The target was an HTH araC/xylS-type domain-containing protein from Acidobacteriota, a helical domain of a family best known for DNA-binding transcription regulators. Its sequence, which may be one domain of the full protein, is given here.

Target sequence: MDPRVELVINYIRKNYNRKLTLAEMAETANLSRFRFSHLFKVHTGTSPERFLTGVRLEKAKHLLETEFLTVKEVMTRVGISDASYFSRRFKEANGVTPGKCRRVSQKQ

The binder was a nanobody, a single antibody domain that usually reaches its target through three variable loops, CDR1, CDR2 and CDR3. It began with this sequence.

Starting binder sequence: EVQLVESGGGLVQPGGSLRLSCAASGGTSGDNYMGWFRQAPGKEREFVAAINLRSGSTAYADSVKGRFTISADNSKNTAYLQMNSLKPEDTAVYYCAKERFFYFNDWGQGTLVTVSS

This is the structural model for those sequences.
């Protein structure tokens, strides 16, 4: 993994829960937005924005499975403000809606 | 508990072809992409190709476009990488990977591809 890409991956994992722009990610790598997006995709196979969404959704699934939170509270915890976007991307990643994921979750 | 098993690596001359296979077992909910990465001796692992299992959409690294083709057989949970016009620079261990949450989380053991005269 290119060290600059790895640095940004670590940055995303520490800061996913707040607004995190492409510009901020690129600055962390000391690259232009265009050069950063290209480098990130070459090494990871995905865009920085898609990677960020994935980190947020993974955390959201964990919260829905382990905490007594509403879907809206989970969205806030993971830094996603658009409910339609959240529901679509969550279902894309998990096969079920956030609401269904919350209802069928049980601790083991 | 996702297991990925690569096969099809070997020794081939420049200009030759190989076909890699990756069979996946376990975990199936929501996952969209399978892909291939490679790691040449002394270098970082790098992306090669990916296919969306639902849409059939593909993506390729610039270095392999036009030479490599990724495909999938969903009934067998298997992805394939057809590698044509192989060059010495393609020598690497090739890893199959499976996406969860829009990035690659699950990895195979790797299969060695050697391209030399």
């Amino acid at each position: 993994m290119d060290p600059r890409v790895e640095l940004v991956i670590n940055y995303i994992r520490k800061n996913y829960n707040r607004k995190l722009t492409l510009a901020e990610m690129a600055e962390t790598a000391n690259l232009s937005r265009f050069r950063f997006s290209h480098l990130f995709k070459v090494h990871t196979g995905t865009s920085p924005e898609r990677f960020l969404t994935g980190v947020r959704l993974e955390k959201a699934k964990h919260l829905l499975e382990t905490e007594f939170l509403t879907v809206k509270e989970v969205m806030t915890r993971v830094g996603i403000s658009d409910a339609s976007y959240f529901s679509r991307r969550f279902k894309e990643a998990n096969g079920v809606t956030p609401g269904k994921c919350r209802r069928v979750s049980q601790k083991q | 508990e996702v297991q990925l098993v690569e096969s099809g690596g070997g020794l081939v001359q420049p200009g030759g072809s190989l076909r890699l296979s990756c069979a996946a077992s376990g975990g199936t909910s929501g996952d969209n992409y399978m892909g291939w990465f490679r790691q040449a001796p002394g270098k970082e692992r790098e992306f090669v190709a990916a296919i969306n299992l639902r849409s059939g959409s593909t993506a390729y690294a610039d270095s392999v476009k036009g030479r490599f083709t990724i495909s999938a057989d969903n009934s067998k949970n298997t992805a394939y990488l057809q590698m044509n016009s192989l060059k010495p620079e393609d020598t690497a261990v090739y890893y199959c990977a499976k996406e969860r949450f829009f990035y690659f989380n699950d990895w195979g053991q790797g299969t060695l591809v050697t391209v030399s005269s």

Residues are numbered sequentially along each chain, so the binder's numbers may differ from those of standard antibody schemes.

In the starting pose, CDR3 made most of the contacts. The binder's F101 and F102 lay side by side in sequence and both reached the target's helices: F101 against G54, L57, E58, K61, A93 and N94, and F102 against R50, T53, G54, L57, R89, E92 and A93. Next to them, the binder's Y103 packed against F51, G54 and V55 and hydrogen-bonded to E58, while its E99 formed a salt bridge with the target's R50. The framework helped too. The binder's F37 rested on T44, its F47 touched G45 and shared a backbone-to-backbone hydrogen bond with V42, and the side chain of its E44 hydrogen-bonded to the backbone of M1. The structures and the outcomes below were all computed by a model; none was measured. Each step made one mutation on the best design so far, called the baseline.

The first step was Y103I, in CDR3. The binder's Y103 packed on the target's F51, G54 and V55 and hydrogen-bonded to E58. When Y103I was evaluated, the binder was predicted to bind more strongly than the baseline, so it became the new baseline. I103 kept F51 and G54 but lost V55 and the hydrogen bond to E58. Perhaps a purely hydrophobic side chain suited this spot better than one carrying a polar hydroxyl, although the contact list alone, being shorter, would not have forecast a gain.

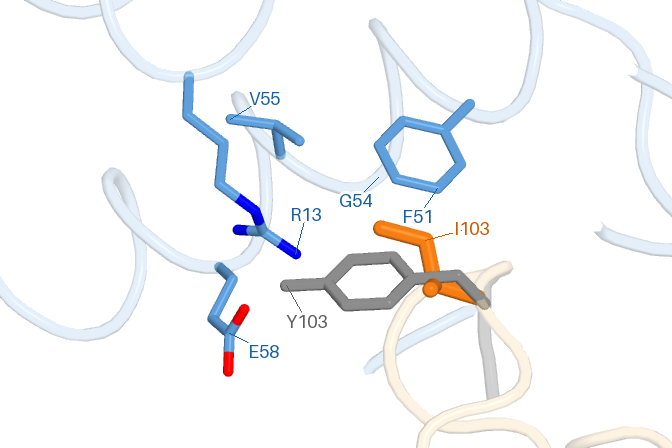
Y103I in close-up, with the old side chain in gray, the new one in orange and the target's R13, F51, G54, V55 and E58 in blue. Dashes in these pictures mark polar contacts in a single prediction; the description keeps to bonds found in a majority of the models.

The next step stayed at that position with I103T. The baseline's I103 packed on the target's F51 and G54. Here, binding to the target was predicted to be diminished by the mutation, and the baseline stayed as it was. T103 still touched F51 but not G54, and elsewhere the binder's F37 lost its contact with G45. Threonine is smaller and more polar than isoleucine, which probably left less hydrophobic contact with F51 and its surroundings.

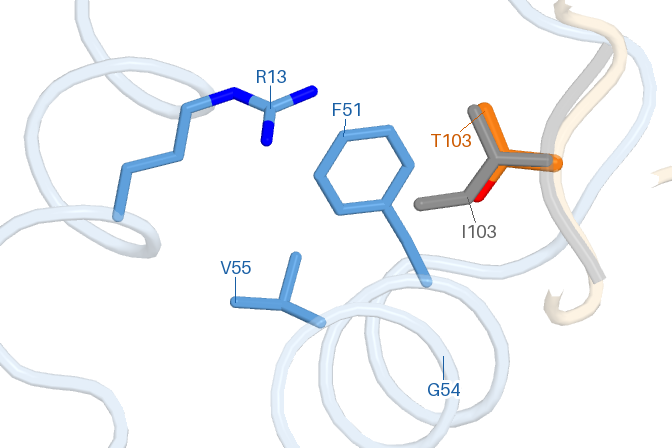
I103T in close-up, with the target's R13, F51, G54 and V55.

Attention then moved to CDR1 and D31Y. The binder's D31 made only slight contact with the target's E92. Once D31Y was introduced, the binder became a weaker one by the model's prediction, and the mutation was not kept. Y31 grazed A93 instead of E92. Trading an acid beside an acid for a neutral ring might have been expected to help, so the contacts do not explain the loss.

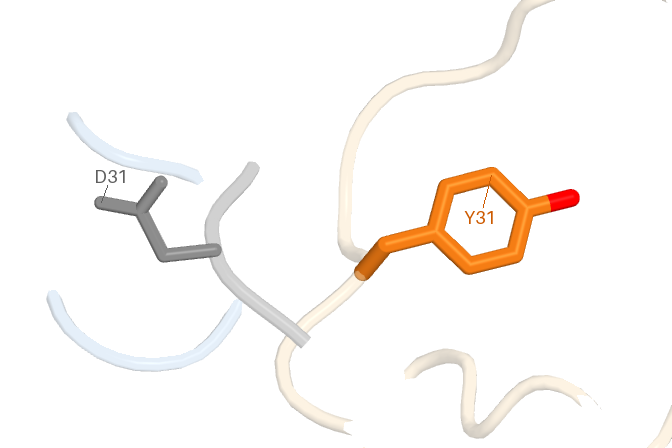
D31Y in close-up, where no target residue is close enough to be drawn.

I103D returned to CDR3, putting an acid where I103 packed on the target's F51 and G54. The model suggested that this left affinity for the target far lower than before, and the baseline was unchanged. The variant could not be placed with confidence, so it offered no reliable contacts to read. A likely reason is that a charged carboxylate is a poor partner for the aromatic ring of F51.

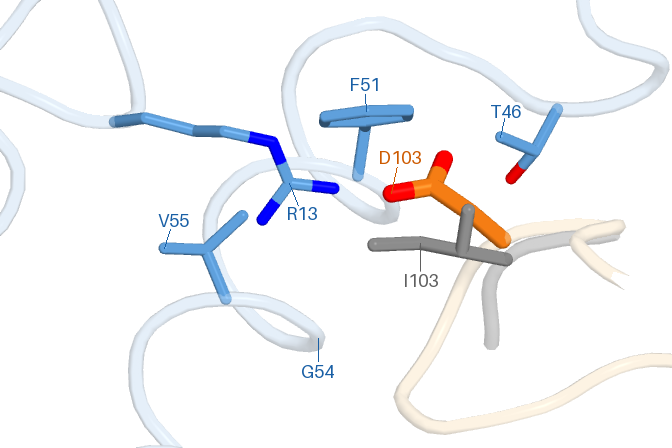
I103D in close-up, with the target's R13, T46, F51, G54 and V55.

Y33W exchanged one aromatic residue for a larger one in CDR1. The binder's Y33 lay at the margin of the interface, just reaching the target's R50. Set against the baseline, the Y33W variant was predicted to be a weaker binder of the target, and Y33 was retained. The model gave no trustworthy placement for W33. The extra bulk may have fitted badly near R50, but with so slight a contact to start from, that is a tentative reading.

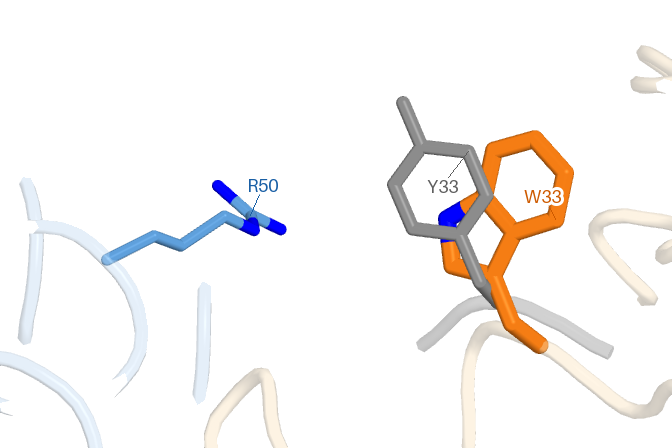
Y33W in close-up, with the target's R50.

G30D, also in CDR1, gave a side chain to a residue that had none. The binder's G30 brushed against the target's A93, N94 and G95. Evaluated against the baseline, this binder was predicted to bind far more weakly, and G30 stayed. No dependable pose came back. The aspartate added both bulk and negative charge where the backbone already ran close to the target, and either could have been unwelcome.

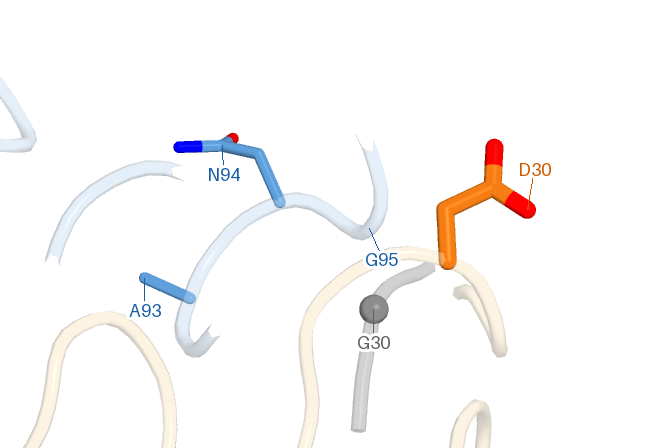
G30D in close-up, with the target's A93, N94 and G95.

F104L tested the CDR3 residue that packed on the target's G45, a loop glycine. Binding was predicted to be greatly diminished by this mutation, so F104 remained in the baseline. The modelled complex was too uncertain to say where L104 went. Leucine is hydrophobic as well, but it is smaller and lacks the flat aromatic ring, which may be what this position needed.

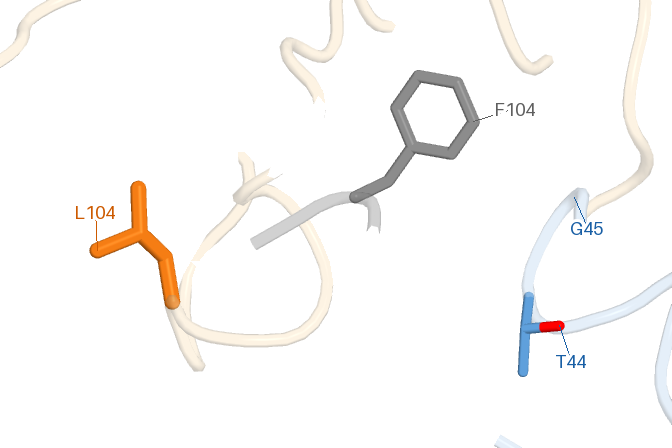
F104L in close-up, with the target's T44 and G45.

F102W came next, at the residue with the broadest set of contacts. The binder's F102 packed on the target's R50, T53, G54, L57, R89, E92 and A93. With F102W introduced, the binder became a much weaker one in the model's estimate, and the baseline held. W102 had no reliable position. Tryptophan keeps the aromatic character but is larger, so a site enclosed by seven target residues may simply have lacked the room.

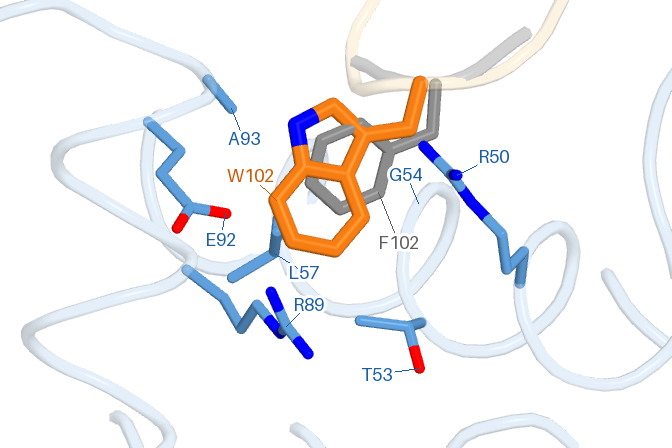
F102W in close-up, with the target's R50, T53, G54, L57, R89, E92 and A93.

I103L was a subtle change, since leucine and isoleucine have the same number of atoms and are both hydrophobic. I103 still packed on the target's F51 and G54. The model suggested that I103L left affinity far lower than before, and I103 was kept. The new side chain could not be located with confidence. The two residues differ only in where the side chain branches, and the contacts do not show why that should have cost so much.

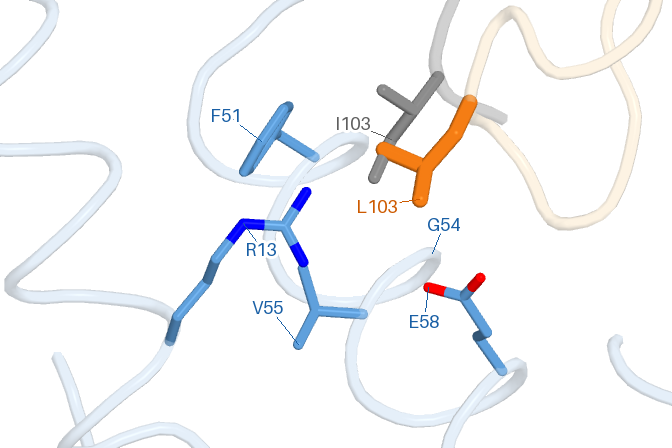
I103L in close-up, with the target's R13, F51, G54, V55 and E58.

F102M went back to the broad contact patch of F102, which spanned the target's R50, T53, G54, L57, R89, E92 and A93. The F102M variant, set against the baseline, was predicted to be a far weaker binder of the target, and it was dropped. Its pose was unreliable. Methionine is hydrophobic but flexible and not aromatic, so the loss of the rigid ring is a plausible cause.

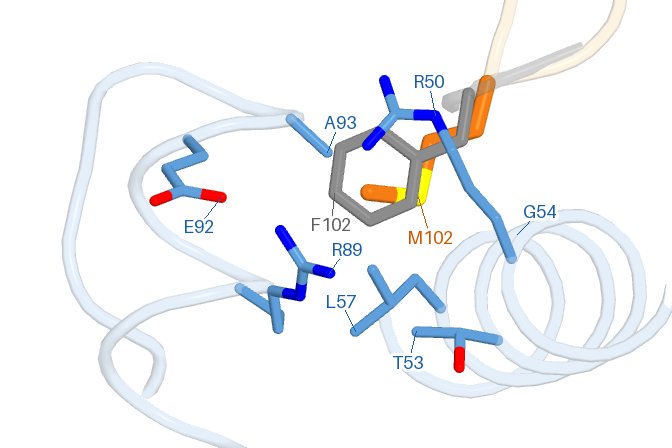
F102M in close-up, with the target's R50, T53, G54, L57, R89, E92 and A93.

F102Q placed a polar amide at the same position, in place of the ring that touched those same seven target residues. Evaluated by the model, this binder was predicted to bind far more weakly than the baseline, which stayed put. Again there was no pose to rely on. Glutamine offers neither an aromatic ring nor a hydrophobic surface to set against L57 and A93.

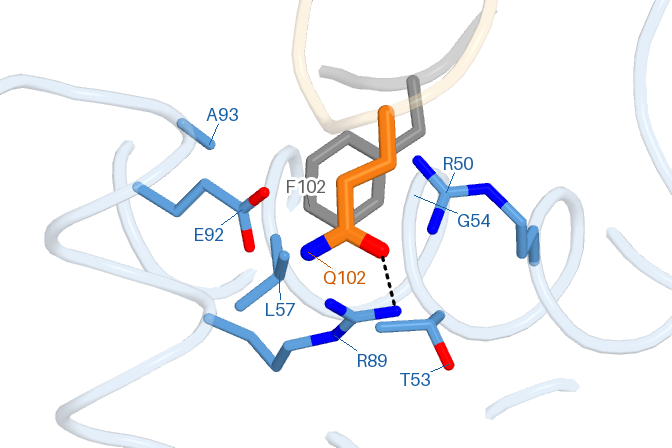
F102Q in close-up, with the target's R50, T53, G54, L57, R89, E92 and A93.

E99K reversed a charge in CDR3. The binder's E99 formed a salt bridge with the target's R50. Binding was predicted to be strongly diminished by E99K, and E99 was retained. The variant's arrangement at the interface could not be trusted. The chemistry is easy to infer: lysine cannot form that salt bridge, and its positive charge would be expected to repel R50.

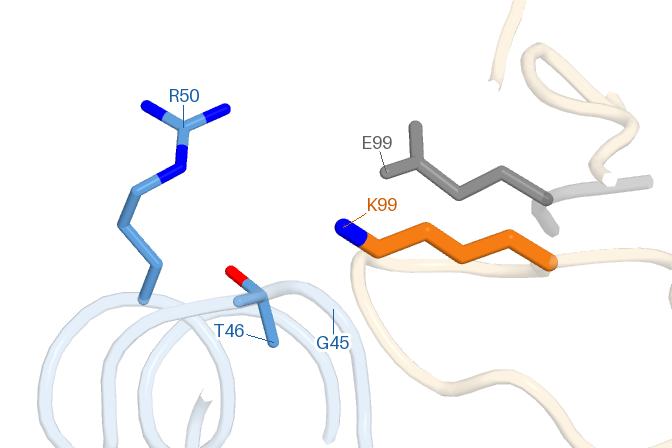
E99K in close-up, with the target's G45, T46 and R50.

F102A cut the side chain of F102 back to a single methyl group, removing most of what touched the target's R50, T53, G54, L57, R89, E92 and A93. Once F102A was introduced, the binder was predicted to become much weaker, and the baseline did not change. No confident placement emerged. Alanine is too small to fill the space of a phenyl ring, which probably left a gap.

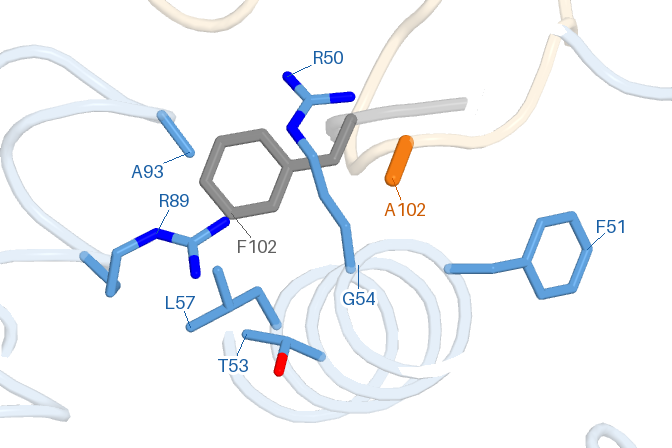
F102A in close-up, with the target's R50, F51, T53, G54, L57, R89 and A93.

Y33F removed only a hydroxyl group from the CDR1 tyrosine that lightly met the target's R50. The model suggested that Y33F left affinity for the target far lower than before, so Y33 stayed. The variant's pose was not reliable. The hydroxyl was evidently worth something in the model, but no recorded contact shows what it did, and the size of the drop is unexplained.

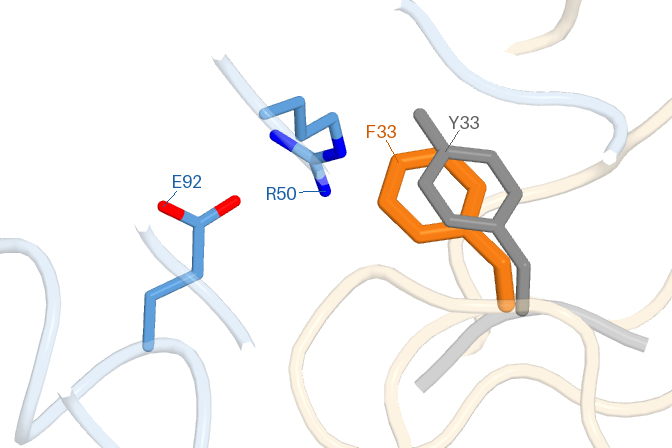
Y33F in close-up, with the target's R50 and E92.

S57R moved to CDR2, where the binder's S57 had no steady contact with the target. The S57R variant, set against the baseline, was predicted to be a far stronger binder of the target, and it became the new baseline, now carrying Y103I and S57R. Yet R57 made no steady contact either. The contacts therefore offer no reason for the gain, and it would be unwise to invent one.

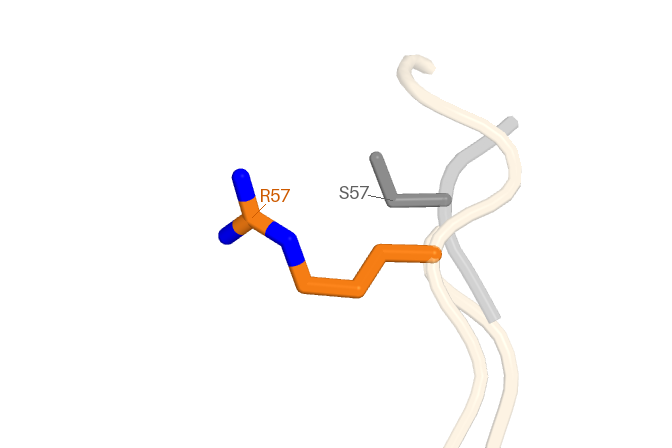
S57R in close-up, where no target residue is close enough to be drawn.

F102M was then tried again, this time on the baseline with R57. F102 still packed on the target's R50, T53, G54, L57, R89, E92 and A93. Evaluated in this new setting, the binder was predicted to bind far more weakly than the baseline, and F102 was kept. The pose was uncertain once more. The change at position 57 had not made methionine an acceptable substitute for the aromatic ring.

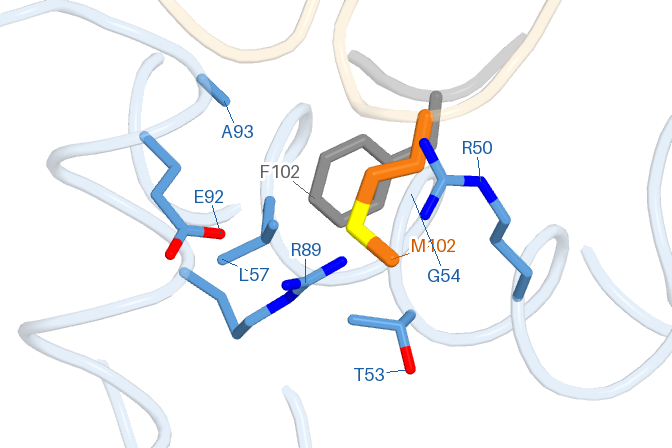
F102M on the baseline with R57, in close-up with the target's R50, T53, G54, L57, R89, E92 and A93.

F102A was also repeated on this baseline, against the same seven target contacts of F102. Binding was again predicted to be greatly diminished, and the baseline was left alone. The model could not settle on a pose. As before, the likeliest reason is the lost bulk of the ring.

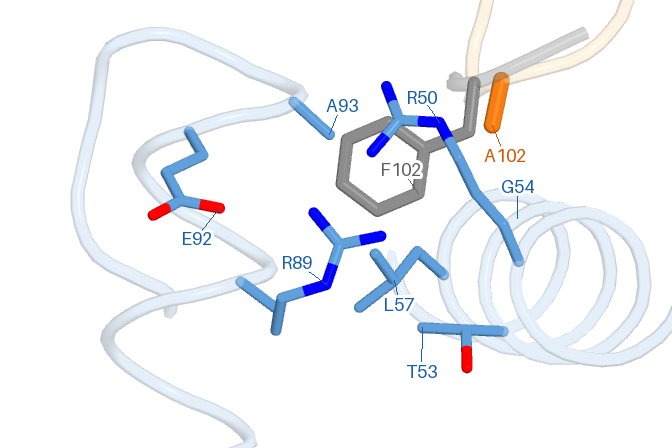
F102A on the baseline with R57, in close-up with the target's R50, T53, G54, L57, R89, E92 and A93.

N105R addressed the far end of CDR3, where the binder's N105 had no steady contact with the target. Once N105R was introduced, the binder became a tighter one by prediction, and the mutation joined the baseline. R105 formed a salt bridge with the target's E58, though it also sat close to R13, which carries the same positive charge. Elsewhere, the binder's D31 no longer packed on E92. The attraction to E58 presumably outweighed these costs.

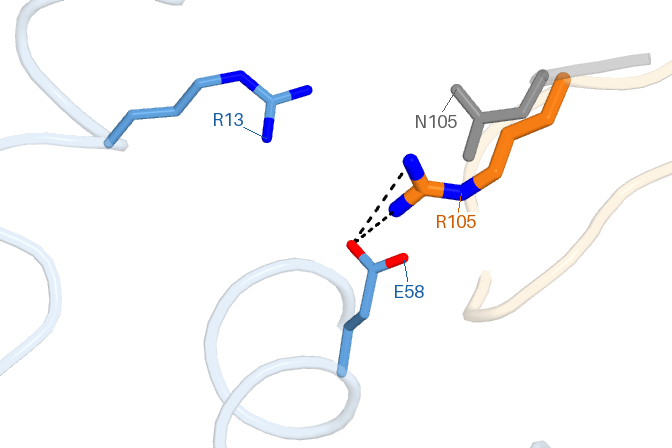
N105R in close-up, with the target's R13 and E58.

F101R replaced another CDR3 aromatic. The binder's F101 packed on the target's L57, E58, K61, A93 and N94. The model suggested that F101R left affinity far lower than before, and F101 remained. R101 had no dependable pose. Arginine could in principle have paired with E58, but it gave up the hydrophobic ring that met L57 and A93, and it brought a positive charge towards K61.

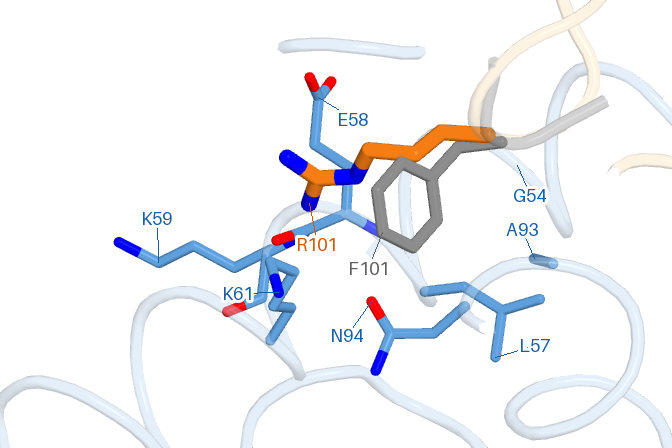
F101R in close-up, with the target's G54, L57, E58, K59, K61, A93 and N94.

The overall best design was therefore the baseline carrying Y103I, S57R and N105R, predicted to bind far more strongly than the starting binder.

Final binder sequence: EVQLVESGGGLVQPGGSLRLSCAASGGTSGDNYMGWFRQAPGKEREFVAAINLRSGRTAYADSVKGRFTISADNSKNTAYLQMNSLKPEDTAVYYCAKERFFIFRDWGQGTLVTVSS

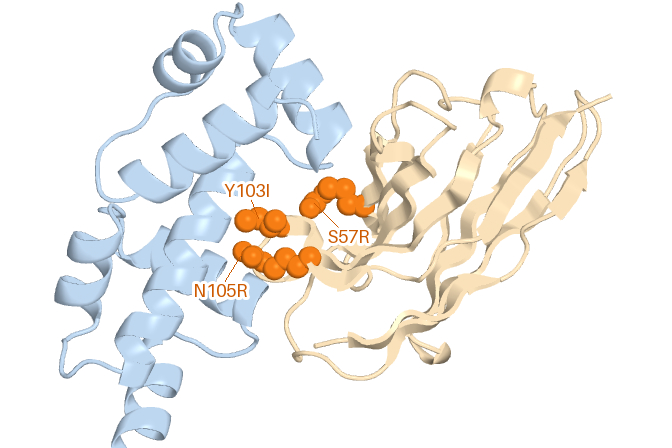
The whole final complex, with the target in pale blue, the binder in pale orange and the side chains that differ from the start as orange spheres.

What this target seemed to want was, above all, an aromatic CDR3. The predictions favored phenylalanine at position 102, set among R50, T53, G54, L57, R89, E92 and A93; larger, smaller, flexible and polar replacements all fared far worse. They also favored phenylalanine at 101 over arginine and at 104 over leucine, though each of those rests on a single comparison. At 103, beside F51, isoleucine was preferred to tyrosine, threonine, aspartate and leucine. Being hydrophobic was not enough there, since leucine failed badly in the model.

Charge mattered where it could be paired. The predictions favored an acid at 99 to meet R50 and a base at 105 to meet E58, and they warned against a positive charge facing R50. In CDR1 they favored keeping G30, D31 and Y33, although the contacts explain little of the preference at 31 or 33. Arginine at 57 was strongly favored without any visible contact, so it is best taken as an observation and not a rule. The framework contacts of F37, E44 and F47 persisted in the final model but were never mutated, so their importance remains untested. Whether any of these designs binds in reality is unknown.